The binder, a nanobody, covers a largely helical surface of ribosome modulation factor from Spartinivicinus, where hydrophobic side chains from helix and loop lie beside a group of acidic residues. The structures and binding effects described here, however plausible, are computed predictions rather than measurements.

Target sequence: MTKKEAPDQSDTSEMGECSLDDLTNAYQQGYQAGIRTIFNLPPYQHKRLAAAWLAGFDDGLHQYELSISAA

Starting nanobody: QVQLQESGGGLVQAGGSLRLSCAASGSISSIRIVGWYRQAPGKLRELVAAIYRRGITQYADSVKGRFTISRDNAKNTVYLQMNSLKAEDTAVYYCNAFVREGFTADIYWGQGTQVTVSS

Structure prediction before any mutation:
């Protein structure tokens, strides 16, 4: 009886594929945290979603910095 | 690729001080944010302090006035100076770097360093 282990379709390959909608939502959440200077961990274990969140945060914080310099 | 090495953890009495170091190597010009996080047993990992490009810093409310994050660019090292330590500061402290080049972004973690504050 062979059996086996099927090709991995679970999140052990690092949380599987993310949809474009998921990446967009993660970025937008990060951006809102950045513009509001709310410092937390990205709320994602998935590396690509966490990176998208942090990219949004980086952009939002930059926008915050511009807004206080203009004021 | 970025590698992060934490050091400076240990045992210290309440009221004491400790300085953590996070030395970065590899593609260090792409680092945008360096942060210190901590996790105590049975608790969620939390942000302690972060330093951003252009030197902006942020702190968790629980450490404001006691901890200072700083950067030495010549040594590619970020420090967390921890003063007036309390038992509640006992945790594993992790260094984290967010890197970005163009539209690519990545996160790197150090291995962690234990800080234990005894009464």
């Amino acid at each position: 009886m062979t059996k086996k282990e099927a090709p991995d379709q679970s999140d052990t390959s690092e949380m599987g594929e993310c949809s474009l909608d998921d990446l967009t939502n993660a970025y937008q959440q990060g951006y809102q945290a950045g513009i509001r200077t709310i410092f937390n961990l990205p709320p994602y274990q998935h590396k690509r979603l966490a990176a998208a969140w942090l990219a949004g945060f980086d952009d939002g914080l930059h926008q915050y910095e511009l807004s206080i310099s203009a004021a | 690729q970025v590698q992060l090495q934490e050091s400076g953890g240990g045992l210290v009495q309440a009221g004491g001080s400790l300085r953590l170091s996070c030395a970065a190597s590899g593609s260090i010009s792409s680092i945008r944010i360096v942060g210190w996080y901590r996790q105590a047993p049975g608790k969620l990992r939390e942000l302690v302090a972060a330093i951003y490009r252009r030197g902006i810093t942020q702190y968790a409310d629980s450490v404001k006035g006691r901890f200072t994050i700083s950067r030495d660019n010549a040594k590619n090292t970020v420090y967390l100076q921890m003063n007036s330590l309390k038992a509640e500061d006992t945790a594993v402290y992790y260094c984290n770097a967010f890197v970005r080049e163009g539209f690519t972004a990545d996160i790197y973690w150090g291995q962690g360093t234990q800080v234990t504050v005894s009464s």

Numbering runs sequentially along each chain and follows no antibody scheme. Each mutant is made from, and compared with, the best design so far, called the template.

## Mutant 1: Y52P

The Y52P mutant is predicted to bind about as strongly as the template. In CDR2, Tyr52 rests against target Phe39, Phe57 and Leu61, whereas proline reaches only Phe39. Binder Arg53 and Ile56 also lose touch with target Asp58 and Glu65, respectively. The contacts do not explain why these losses cost so little, and the template is unchanged.

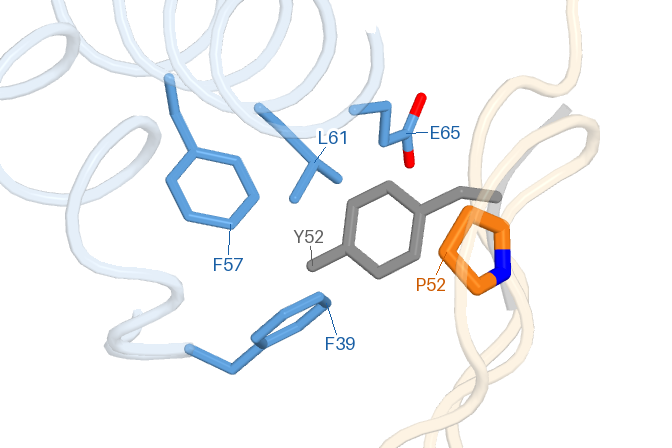
Y52P, with the old side chain in gray, the new one in orange, and target Phe39, Phe57, Leu61 and Glu65 in blue. In every panel, a dashed line is a polar contact in that particular model; the description keeps to bonds found in a majority of the models.

## Mutant 2: Q58F, F98N, R100F

With Q58F, F98N and R100F on the binder, predicted affinity decreases. In the template, CDR2 Gln58 meets target Phe39, while in CDR3 Phe98 covers target Leu54, Ala55 and Asp58, and Arg100 forms salt bridges with target Asp58 and Asp59. The mutant cannot be placed reliably, but losing both hydrophobic bulk and a complementary charge is a plausible cause.

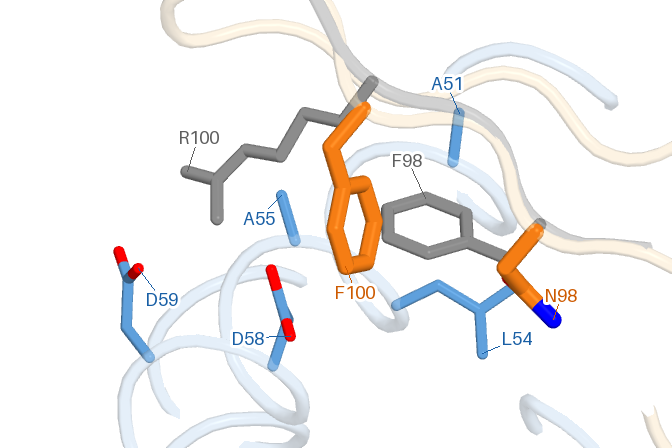
R100F and F98N, overlaid on the template's pose, near target Leu54, Ala55, Asp58 and Asp59.

## Mutant 3: R32Q, I33V, D106N

When R32Q, I33V and D106N enter the template, modelled binding declines. Arg32 in CDR1 and Asp106 in CDR3 pair with target Asp58 and Lys47, respectively, and CDR1 Ile33 touches target Phe57. Neutral amides cannot form salt bridges and valine has less reach, though without a dependable pose no single replacement can be blamed.

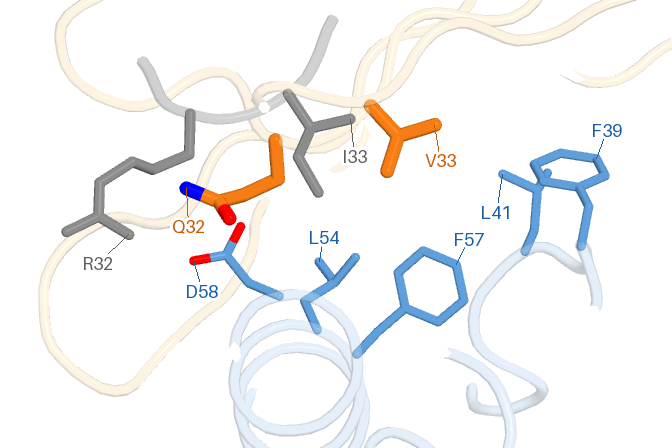
I33V and R32Q beside target Phe39, Phe57 and Asp58.

## Mutant 4: I33V

The I33V mutant's predicted grip on the target is looser than the template's. Its placement is uncertain, but valine lacks a methyl group of isoleucine, which in this template may be needed to reach target Phe57.

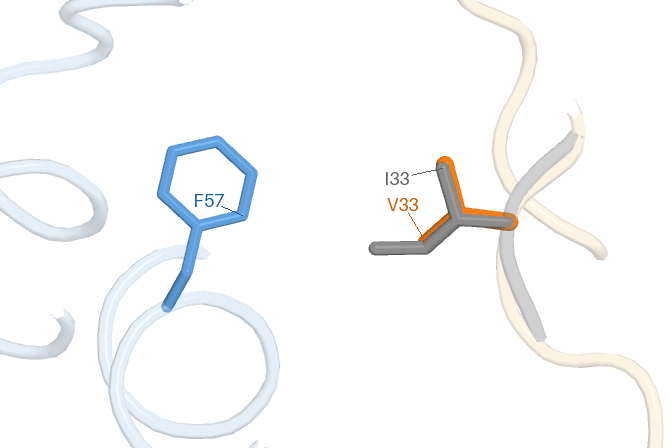
I33V, overlaid on the template's pose, next to target Phe57.

## Mutant 5: R53V, D106R

With R53V and D106R introduced, computed affinity falls. Valine removes the charge that joins CDR2 to target Asp58, and arginine puts a positive charge where binder Asp106 pairs with target Lys47. Either could be harmful, and no reliable structure separates them.

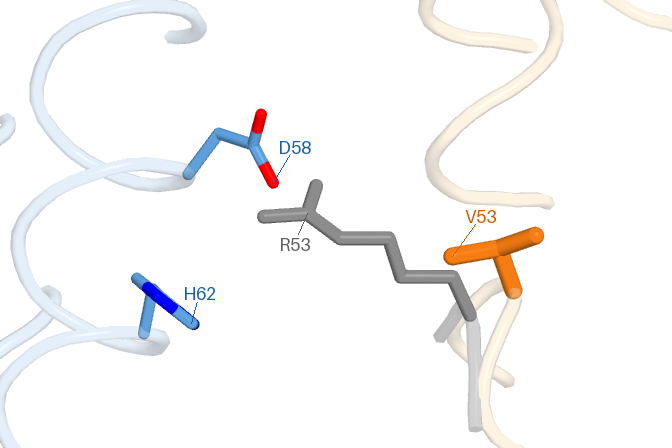
R53V, overlaid on the template's pose, with target Asp58 and His62.

## Mutant 6: R54K, I56R, R100Y

The mutant carrying R54K, I56R and R100Y is predicted to bind far less strongly than the template. In CDR2, Arg54 has no lasting partner, while Ile56 lies against target Glu65. The new contacts are unresolved, but tyrosine cannot reproduce the salt bridges of binder Arg100, making R100Y a likely contributor.

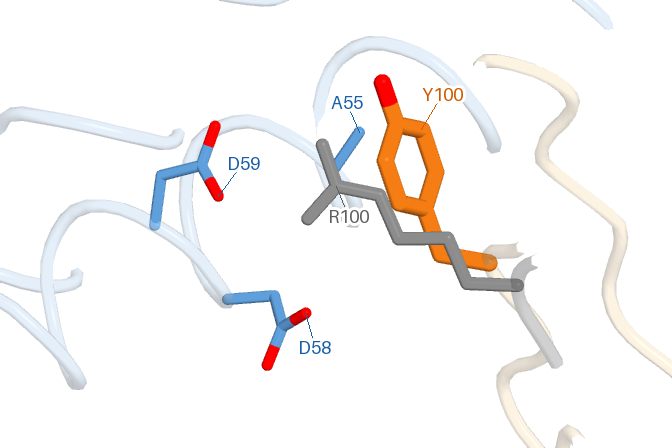
R100Y, overlaid on the template's pose, facing target Ala55, Asp58 and Asp59.

## Mutant 7: Y52P, R54G, I107L

With Y52P, R54G and I107L on the binder, predicted affinity increases, and this mutant becomes the template. Pro52 now sits against target Leu61 and Glu65, and Gly54 makes a backbone hydrogen bond to that glutamate. In CDR3, Leu107 keeps isoleucine's contact with target Leu54. Binder Gln58 gains target Thr37, while binder Asp106 loses its bridge to target Lys47.

Since Y52P alone is neutral, the gain involves at least one of its companions. Rigid proline and flexible glycine may together shape CDR2 so that its backbone meets the glutamate.

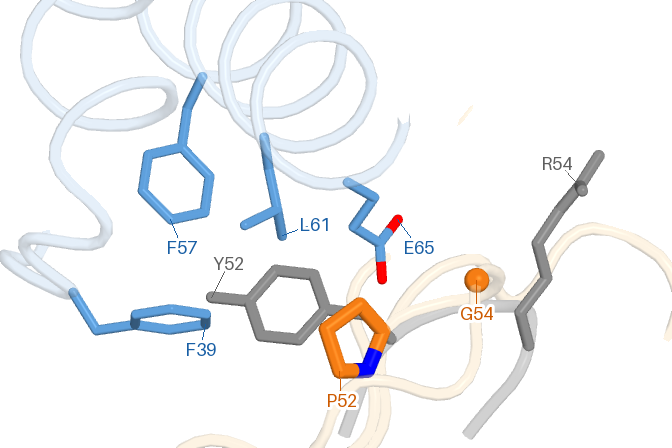
Y52P and R54G with target Phe39, Phe57, Leu61 and Glu65.

## Mutant 8: L107Y

When L107Y enters the new template, modelled binding declines sharply. Binder Leu107 makes an aliphatic contact with target Leu54. The mutant has no trustworthy pose, but a longer, rigid ring with a polar tip probably fits this hydrophobic spot poorly.

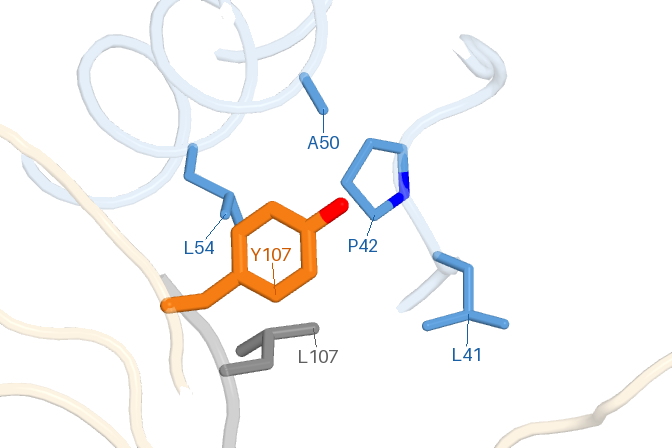
L107Y among target Leu41, Pro42, Ala50 and Leu54.

## Mutant 9: I33E, R100Y, L107W

The predicted grip of the I33E, R100Y and L107W mutant is much looser than the template's. Glutamate brings a charge to where binder Ile33 meets target Phe39, Phe57 and Leu61. Tyrosine removes the charge facing target Asp58 and Asp59, and tryptophan adds bulk beside target Leu54. All look unfavorable, although the resulting arrangement is unknown.

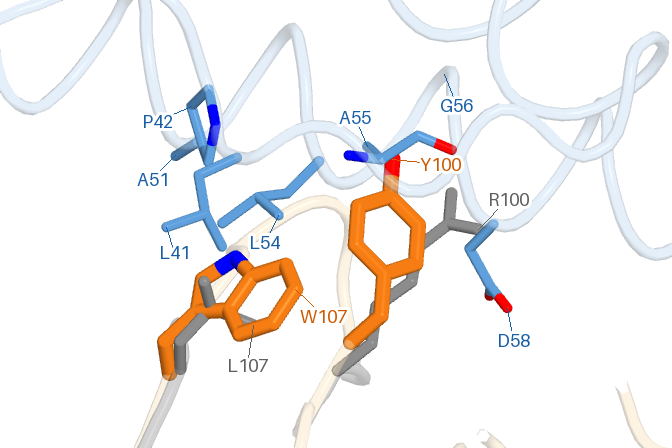
R100Y and L107W, overlaid on the template's pose, near target Leu41, Leu54, Ala55 and Asp58.

## Mutant 10: I33V

With I33V introduced into the current template, computed affinity falls steeply. Binder Ile33 spans target Phe39, Phe57 and Leu61, but valine retains only Phe39. Binder Pro52 loses target Leu61 and Glu65, and the hydrogen bond from binder Gly54 disappears, suggesting that the shorter side chain unsettles CDR2 here. A new contact between binder Phe98 and target Phe57 does not compensate.

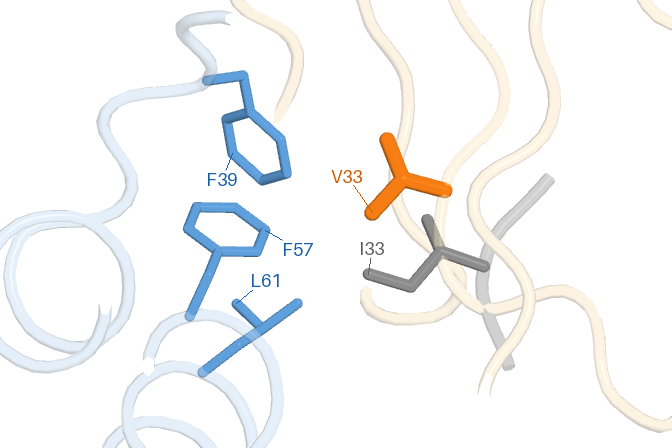
I33V with target Phe39, Phe57 and Leu61.

## Mutant 11: I33V, I56T

The mutant combining I33V and I56T is expected to bind far less strongly than the template. Val33 again keeps only target Phe39. Binder Ile56 lies against target Glu65 and Ile68 and bonds to the glutamate through its backbone, whereas threonine merely grazes target Tyr64 and Ile68. Binder Pro52 also leaves the glutamate. New contacts, including a hydrogen bond from framework Tyr37 to the backbone of target Phe39, apparently cannot offset these losses.

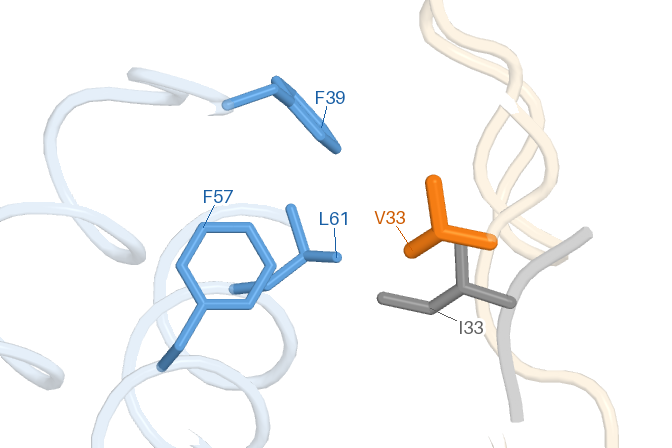
I33V in the double mutant, beside target Phe39, Phe57 and Leu61.

## Mutant 12: P52F, R53I, G54K

With P52F, R53I and G54K on the binder, predicted affinity decreases greatly. In the template, Pro52 and Gly54 engage target Glu65, and Arg53 bridges to target Asp58 while leaning on target His62. No dependable pose emerges, but the replacements remove that bridging arginine and probably alter the shape of CDR2.

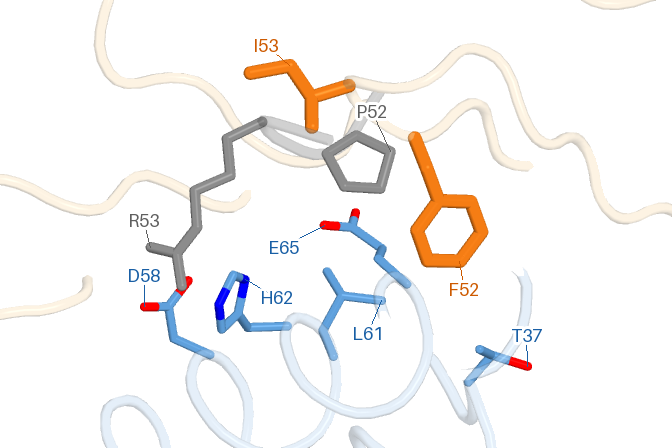
P52F and R53I near target Asp58, Leu61, His62 and Glu65.

## Mutant 13: F98I

When F98I enters the template, modelled binding improves, and the replacement is carried forward. Binder Phe98 contacts target Leu54 and Asp58, whereas isoleucine contacts target Leu54 and Phe57. Exchanging a charged neighbor for a hydrophobic one plausibly suits a nonpolar side chain. CDR3 also seems to resettle: Ala105 gains target Ala55, and Arg100 no longer presses against target Asp58, though their salt bridge remains.

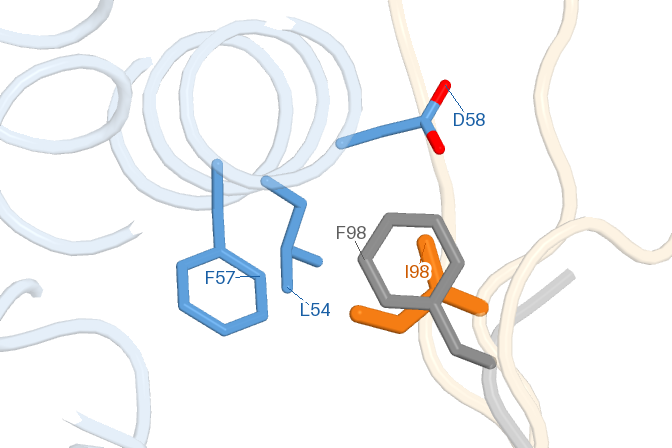
F98I with target Leu54, Phe57 and Asp58.

## Mutant 14: G54F, G55S, L107I

The predicted grip of the G54F, G55S and L107I mutant is looser than the template's. Both CDR2 glycines bond to target Glu65 through their backbones. Ser55 still hydrogen-bonds to it, but Phe54 only brushes it and binder Pro52 loses it, while binder Gln58 leaves target Thr37. Because Ile107 keeps its contact with target Leu54, the disturbance in CDR2 is the likelier cause.

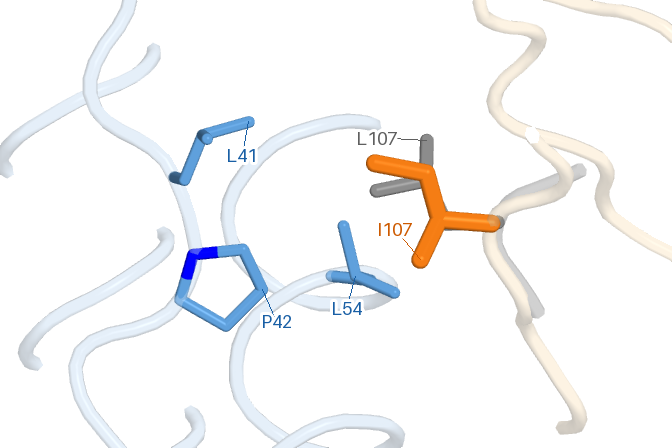
L107I beside target Leu41, Pro42 and Leu54.

## Mutant 15: G54E, R100Y

With G54E and R100Y introduced, computed affinity falls sharply. A carboxylate replaces the glycine bonded to target Glu65, and the arginine paired with target Asp58 and Asp59 is lost. The mutant's position is uncertain, but both replacements should worsen the charge match with this acidic surface.

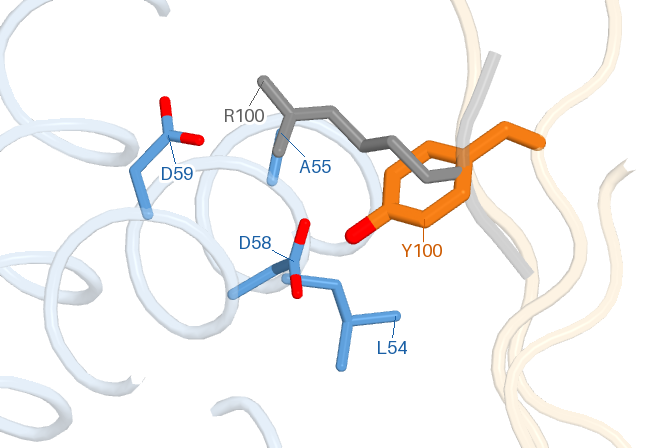
R100Y, overlaid on the template's pose, with target Leu54, Ala55, Asp58 and Asp59.

## Mutant 16: I28T, I33V

The mutant carrying I28T and I33V is predicted to bind more strongly than the template, which it replaces. CDR1 position 28 makes no persistent target contact as either residue. Binder Val33 keeps target Leu61 but gives up target Phe57, so the contacts do not explain the gain. Binder Ile98, absent from the earlier I33V mutants, may make valine tolerable, or Thr28 may act indirectly; neither possibility is tested separately.

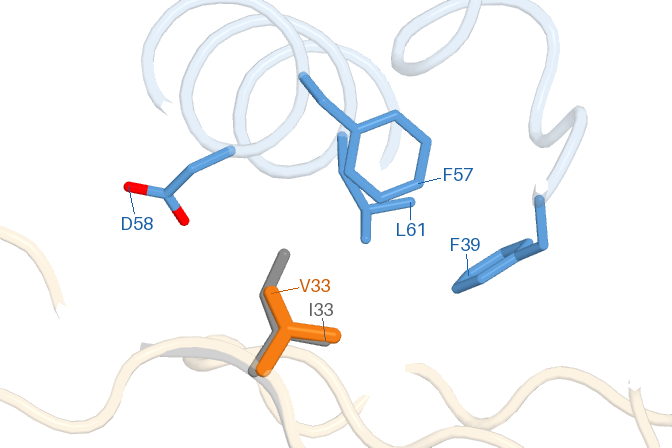
I33V among target Phe39, Phe57, Asp58 and Leu61.

## Mutant 17: R100Y

With R100Y alone on the binder, predicted affinity decreases greatly. Arg100 bridges to target Asp58 and Asp59, rests on target Ala55 and hydrogen-bonds to that alanine's backbone. Although the mutant cannot be placed with confidence, it isolates a replacement previously seen only in combination, and suggests that an aromatic ring cannot stand in for the charged guanidinium group.

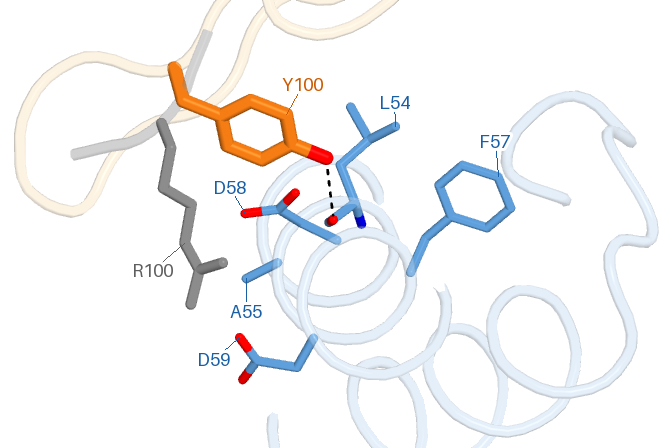
R100Y near target Ala55, Asp58 and Asp59.

## Mutant 18: R32H

When R32H enters the template, modelled binding declines steeply. Binder Arg32 lies against target Asp58, though without the salt bridge of the starting design. The new contacts are unresolved, but histidine, shorter and mostly neutral, probably offers neither the reach nor the charge that suits this site.

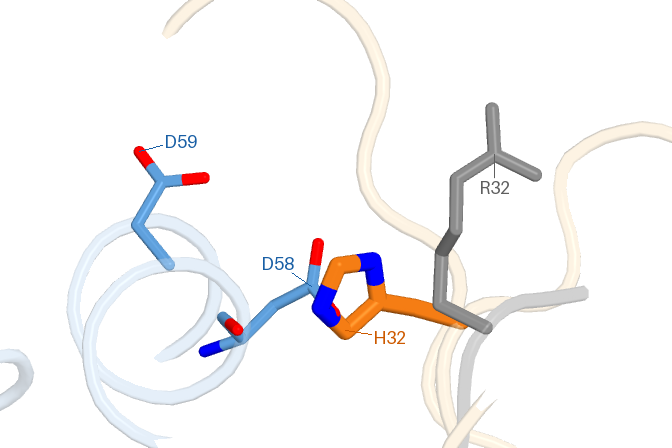
R32H, overlaid on the template's pose, beside target Asp58 and Asp59.

## The resulting design

The best design overall is mutant 16, which carries I28T, I33V, Y52P, R54G, F98I and I107L. It is predicted to bind far better than the starting nanobody, and its interface is modelled with confidence.

Final sequence: QVQLQESGGGLVQAGGSLRLSCAASGSTSSIRVVGWYRQAPGKLRELVAAIPRGGITQYADSVKGRFTISRDNAKNTVYLQMNSLKAEDTAVYYCNAIVREGFTADLYWGQGTQVTVSS

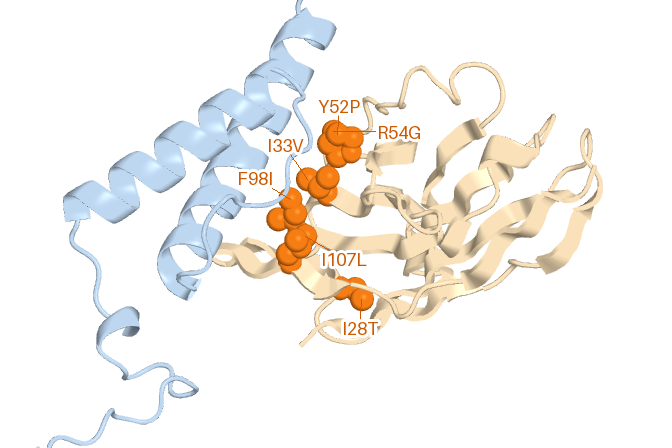
The whole final complex, with the target in pale blue, the binder in pale orange and the side chains that differ from the start as orange spheres.

The predictions favor arginines at binder positions 32, 53 and 100, facing the acidic patch of target Asp58 and Asp59. Single replacements support Arg32 and Arg100, while the evidence for Arg53 comes only from combinations. Over target Leu54 and Phe57, they favor medium-sized aliphatic side chains, namely binder Ile98 and Leu107, with framework Leu47 and Trp109 covering target Phe39 and Leu41. In CDR2, they favor Pro52 together with Gly54, Gly55 and Ile56, a stretch whose backbone hydrogen-bonds to target Glu65.

The changes to avoid in the binder, on the same evidence, are loss of those arginines, aromatic rings at 98, 100 or 107, and probably bulky or acidic residues at 54. Position 33 appears to need a hydrophobic side chain whose best size depends on its surroundings, since valine is part of a predicted gain only alongside Thr28 and Ile98.